Side-chain edits in a minibinder against a bacterial Appr-1-p processing protein

A glutamate, set between a phenylalanine and a serine in a surface loop, marked the site studied on this bacterial Appr-1-p processing protein. The binder was a 66-residue helical miniprotein. All structures and binding effects described here came from computation, and none was measured.

Target sequence, possibly one domain of the protein: MTPGRATLVELIHRYLGGLLDPFVSLLEVHKLMYFMQEAGEPLRLKYKKAPYGPYAENLRHVLNAIEGHLISGYADGGDAPEKNLQLVPGAIKDATVFLAAHADTSARFNQVTNLVEGFESPFGLELLATVHWVIKYERAASLDEVVKHIYTWNNHKQQFTPRQIGIAINVLSQKGWVEV

Starting binder: SLVEASAEVLKNSPEAVVKFVKENADAARKLFSKYLDDDSFEAMALRSPEDQKRIFRKYVNKVKSQ

The predicted pose of the binder on its target:
Amino acid sequence: MTPGRATLVELIHRYLGGLLDPFVSLLEVHKLMYFMQEAGEPLRLKYKKAPYGPYAENLRHVLNAIEGHLISGYADGGDAPEKNLQLVPGAIKDATVFLAAHADTSARFNQVTNLVEGFESPFGLELLATVHWVIKYERAASLDEVVKHIYTWNNHKQQFTPRQIGIAINVLSQKGWVEV
Amino acid sequence: SLVEASAEVLKNSPEAVVKFVKENADAARKLFSKYLDDDSFEAMALRSPEDQKRIFRKYVNKVKSQ
Repeated sequence: MTPGRATLVELIHRYLGGLLDPFVSLLEVHKLMYFMQEAGEPLRLKYKKAPYGPYAENLRHVLNAIEGHLISGYADGGDAPEKNLQLVPGAIKDATVFLAAHADTSARFNQVTNLVEGFESPFGLELLATVHWVIKYERAASLDEVVKHIYTWNNHKQQFTPRQIGIAINVLSQKGWVEV
Repeated sequence: SLVEASAEVLKNSPEAVVKFVKENADAARKLFSKYLDDDSFEAMALRSPEDQKRIFRKYVNKVKSQ
């Protein structure tokens, strides 16, 4: 068990824990890991601007390494955002043991799970990650600037209304993820 | 109380939760206020019925465990 593998498994487990849904999309996994790294976890993921928000191609190495052992559904290693993953039975036990020895990782994990409360969907996580990206990495400094940056990203981002974007800004700011 | 009656309705089905939130937004917000701040509740309440069904299960279960 490595830090990156344990983090991914624990994030999936806690994220799905109350949802009564054994499946998480690949898009959601990418965004959870995005915020985990933004919280300070040294995952060495290389996030870049992509069609569905921040995306790290090198996350595939973690997913490939644990496919069949800790997760299932990643299969051919394709990057379709709707691809459904689930935890292998018993996978959380090993991650829980690992995290008990890593207090900083557990604290960062709590920050991420607190952030995504109320946003537990592909839509919600893409919204949060996209808003975070344009504020932090594109230096948008107001609702109007954030909306402009998001709608310039691509046509798919028009699914996010200015009201939804504003809510995401407030949540990210109040929970200490951005300064606007 | 409206909060207690609302919790009873929420035990019954995800579809009932979605209908309850749509028709009783202020009561729903109060019901979940211990677990969701106002902005996070509003984010959830603005989602599609399908996303709402998935997300509300988590917070209904938290309310029930109190």

The site comprised that loop (target E117 to S121, including the glutamate, E120), a second loop around G18 to F23, and nearby helices bearing E28, F123, R163 and I167. Binder helices 3 and 4 supplied most of the starting contacts. Each round edited the baseline, meaning the best design so far, and was compared with it. All edits were to the binder.

In round 1, R54H was predicted to be very harmful. The arginine, on helix 4, had formed salt bridges with target D21 and E28, hydrogen-bonded to the backbone of F23 and E120, and rested against L19. With histidine, the binder could not be placed reliably. This shorter, mostly neutral side chain probably could neither reach those partners nor match their charge.

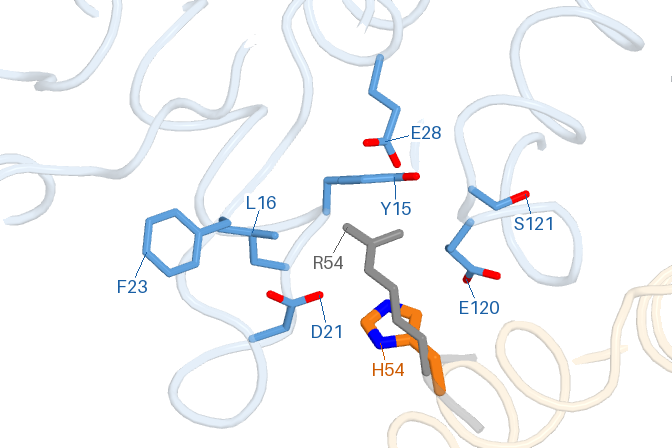
R54H near target D21, F23, E28 and E120, with the old side chain in gray, the new one in orange and target residues in blue. Each close-up shows one of several predicted models, with close polar atoms joined by dashes; the text follows the consensus of the predictions, so the two can differ.

Round 2 introduced L36M/R57V/Y59W, and the modelled interaction became much weaker. Binder L36, in the loop before helix 3, had touched target E117. On helix 4, R57 had lain against L20, while Y59 had contacted E117 and hydrogen-bonded to E120. No dependable complex emerged. Tryptophan lacks the tyrosine hydroxyl and valine has little reach, but the effects could not be separated.

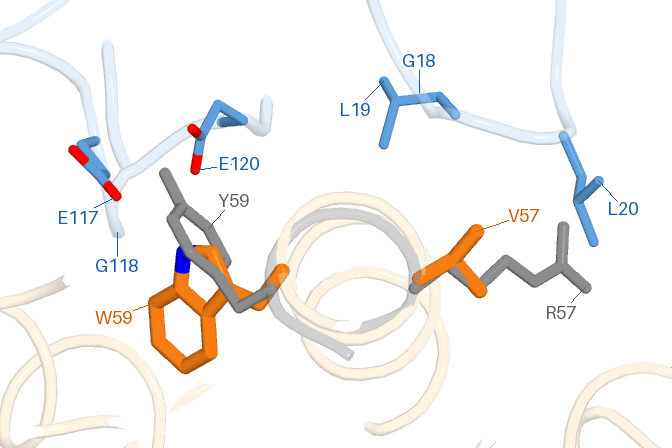
R57V/Y59W beside target L20, E117 and E120.

R54V, in round 3, weakened the modelled interaction greatly and left the binding mode uncertain. Valine is small and nonpolar, with nothing to offer the carboxylates and backbone oxygens that had surrounded the arginine. As with histidine, the loss of a long, charged hydrogen-bond donor was the likely cause.

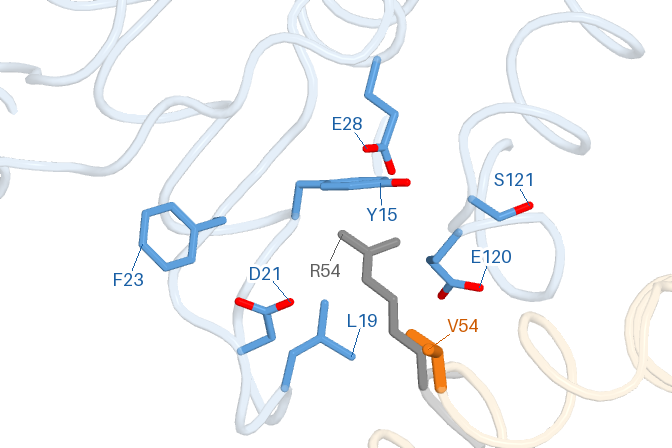
R54V among target L19, D21, E28 and E120.

In round 4, L36N/D51N/R54Y was predicted to do severe harm, and no reliable arrangement was found. Asparagine made position 36 polar and removed the charge from helix 4 residue D51, which had hydrogen-bonded to target S121. Tyrosine could not reproduce the salt bridges of R54. That loss may have sufficed, given the earlier single edits, so little was learned about the asparagines.

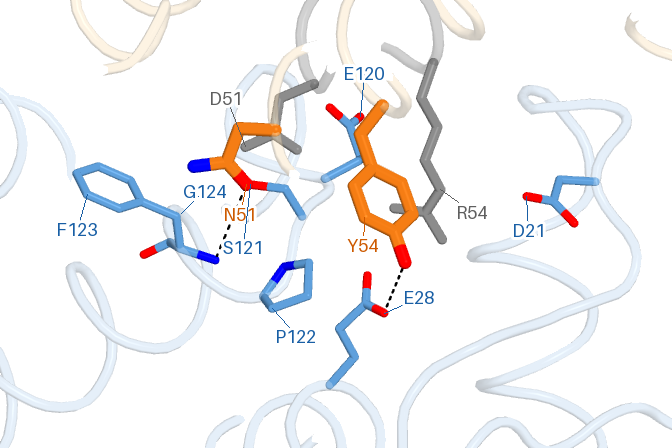
D51N/R54Y near target D21, E28, E120 and S121.

Round 5 combined A43I/L46E/R54H, giving a far weaker modelled interaction with no settled position for the binder. On helix 3, A43 had sat against target F119 and L46 against R163. Isoleucine might crowd the first contact, whereas glutamate might pair with R163, but the two together did not rescue R54H.

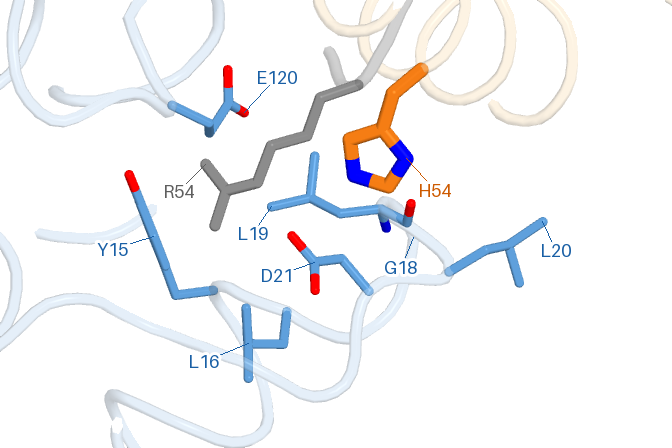
R54H overlaid on the baseline pose, near target L19, D21 and E120.

For L36K, in round 6, the prediction was strongly harmful. The leucine had leaned on target E117, and although lysine could in principle pair with that glutamate, no credible complex resulted. The contacts did not explain this well. Leucine may also have helped to hold the binder's loop in shape.

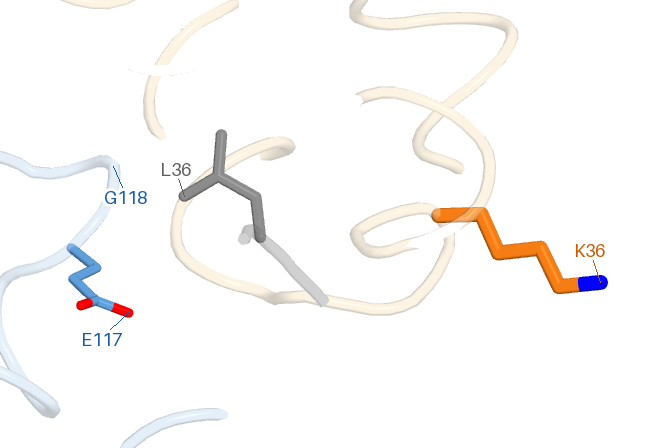
L36K overlaid on the baseline pose, beside target E117 and G118.

With M44E in round 7, the modelled interaction grew much weaker and the binder's placement became doubtful. The methionine, on helix 3, had covered target G118. Glutamate would bring a negative charge toward a loop already carrying E117 and E120, so repulsion or the cost of burying that charge was a plausible cause.

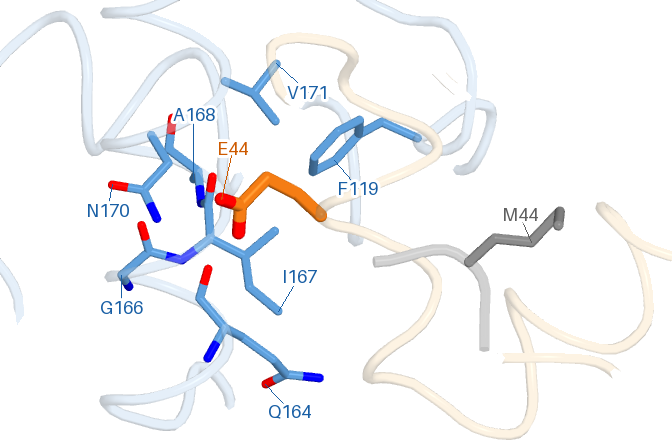
M44E overlaid on the baseline pose, near target F119, I167 and V171.

Round 8 tested Y35I/L46M/K58P, which was predicted to be highly harmful. Y35, on helix 2, had only grazed target E117, and L46 had met R163. K58, on helix 4, had formed a salt bridge with E120, touched L19 and shared a backbone hydrogen bond with G18. The variant could not be positioned with confidence. Proline removes the charge and disrupts helices, making it the likeliest cause, though it was not tested alone.

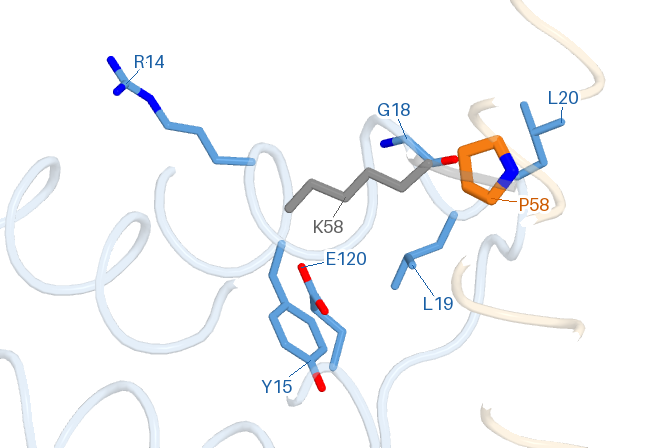
K58P overlaid on the baseline pose, near target G18, L19 and E120.

In round 9, D51E/I55M/Y59I made the modelled interaction far weaker, leaving no trustworthy complex. All three residues had faced the same target loop from helix 4, with D51 at S121, I55 against G118 and E120, and Y59 at E117 and E120. Longer side chains at 51 and 55 may have spoiled a close fit, and isoleucine could not keep the tyrosine's hydrogen bond.

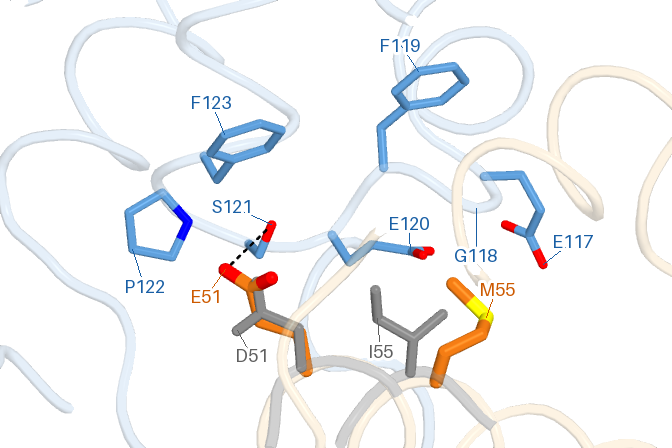
D51E/I55M along target G118, E120 and S121.

F32L, in round 10, was predicted to be very helpful and was carried into the baseline. Neither phenylalanine nor leucine at this helix 2 position made steady contact with the target. Elsewhere, binder D39 lost its hydrogen bond to target Q174, M44 left G118, and R54 lost its bond to the F23 backbone. These changes did not explain the gain. The smaller side chain may have let the binder's own helices settle more favorably.

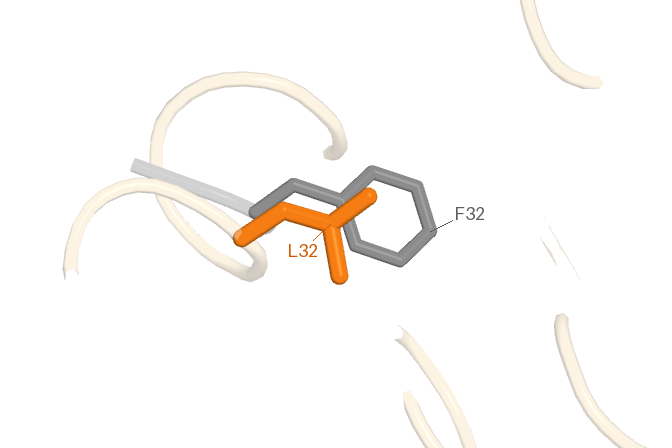
F32L, with no target residue close enough to be drawn.

Round 11 added L46K/D51E/I55Y to the F32L baseline, and the modelled interaction became much weaker, with no dependable placement. L46 had rested on target R163 and Q164, so lysine would bring like charges together. Glutamate lengthened the side chain facing S121, and tyrosine added bulk where I55 had fitted against G118 and E120. Any of these could have contributed.

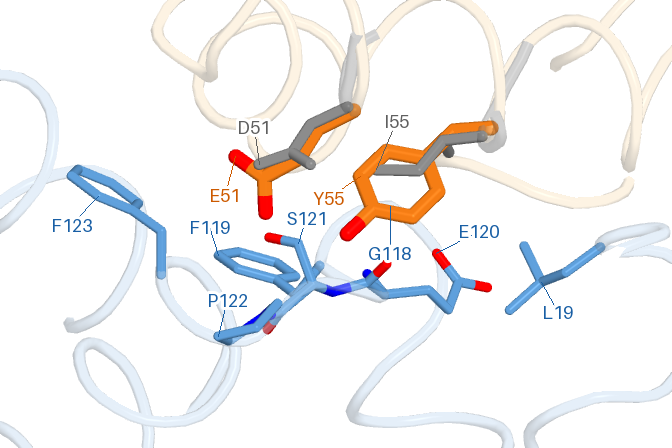
D51E/I55Y overlaid on the baseline pose, near target G118, E120 and S121.

In round 12, D51I was predicted to be very harmful. The binder still docked, and isoleucine still touched target S121, but the aspartate's hydrogen bond was gone. This single edit suggested that filling the space was insufficient and that the serine needed a polar partner.

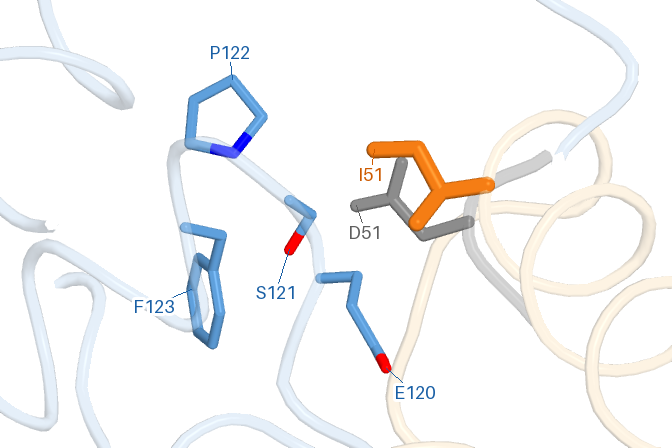
D51I beside target S121, P122 and F123.

E42F/I55T/R57Y, in round 13, sharply weakened the modelled interaction, and the binding mode was unresolved. E42, on helix 3, had formed a salt bridge with target R163 and touched I167, and phenylalanine could not preserve that charge pairing. Threonine offered less nonpolar surface to G118 and E120, while tyrosine replaced the flexible arginine over L20. Their separate costs remained unknown.

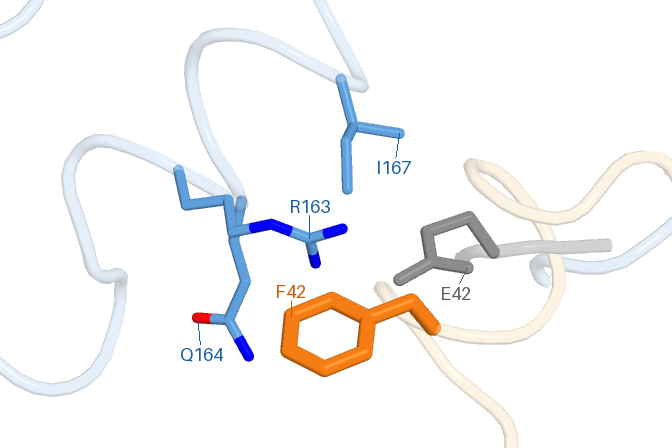
E42F near target R163, Q164 and I167.

Round 14 brought S40V/I55T/Y59F, predicted to be strongly harmful, and yielded no reliable complex. S40, on helix 3, had hydrogen-bonded to the backbone of target E117, and Y59 to E120. Removing both hydroxyls while shrinking I55 probably loosened the hold on this loop, although no one edit could be blamed.

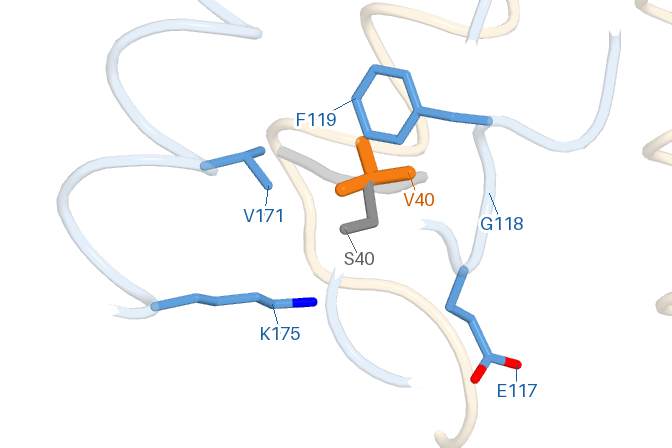
S40V near target E117, G118 and F119.

With A25Y/D39Q/R47F in round 15, the modelled interaction became stronger, and all three edits joined the baseline. R47, in the loop after helix 3, had touched only target F123, whereas phenylalanine nestled against F119, F123 and G124. Q39 rested on N170, which the aspartate had merely brushed. Position 25, on helix 2, had no steady target contact before or after. Binder L46 gained a backbone hydrogen bond to Q164, I55 reached F119, and R54 regained its salt bridge with E28, while S40 lost its bond to E117. Better aromatic packing was a plausible source of the gain, but R47F was not isolated.

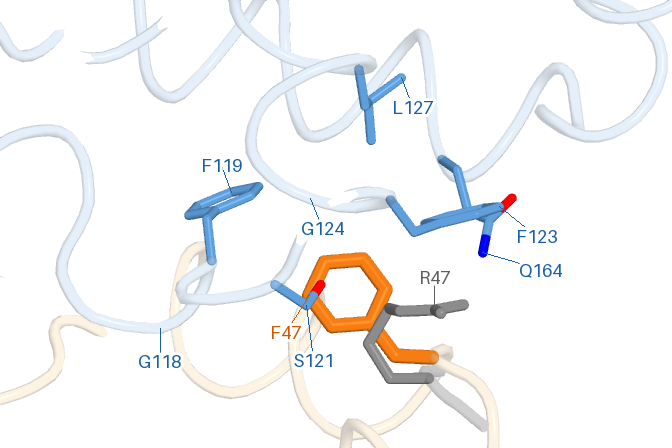
R47F near target F119, F123 and G124.

In round 16, E42Y/L46W/I55F made the modelled interaction much weaker. Y42 traded the salt bridge with target R163 for a hydrogen bond and left I167. W46 reached F123 and I167 but gave up R163 and the backbone bond to Q164, and F55 lost F119. Despite some new contacts elsewhere, binder L36 left E117, A43 left F119, and D37 lost a salt bridge with K175. The larger rings may together have displaced the binder.

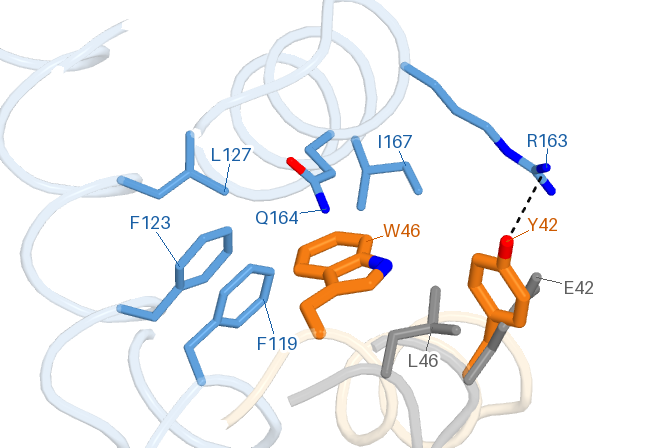
E42Y/L46W near target F123, R163, Q164 and I167, with the old binder overlaid on the new pose.

The best design overall was the round 15 baseline, carrying A25Y/F32L/D39Q/R47F. Its interface was modelled with confidence, and its predicted interaction was far stronger than that of the starting binder.

Final binder: SLVEASAEVLKNSPEAVVKFVKENYDAARKLLSKYLDDQSFEAMALFSPEDQKRIFRKYVNKVKSQ

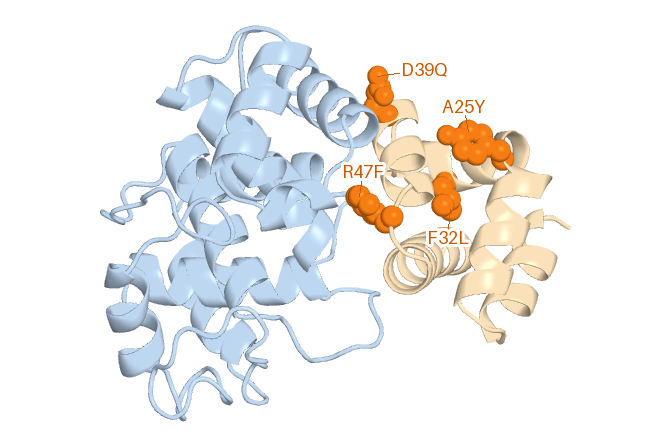
The final complex, with the target in pale blue, the binder in pale orange and side chains that differ from the start as orange spheres.

For this target, the predictions favored a helix 4 with a long, positive side chain at 54 reaching target E28 and the E120 backbone, and a short hydrogen-bonding partner for S121 at 51. They also favored keeping leucine at 36 and methionine at 44, and placing leucine at 32, away from the interface. Evidence from combined edits was less direct. It supported an aromatic ring at 47 against F119 and F123, glutamate at 42 facing R163, moderate nonpolar side chains at 46 and 55, and K58 and Y59 as partners for E120. The changes to avoid were replacing R54, making 51 nonpolar, adding charge at 36 or 44 and, more tentatively, putting proline in helix 4 or large rings at 42, 46 and 55.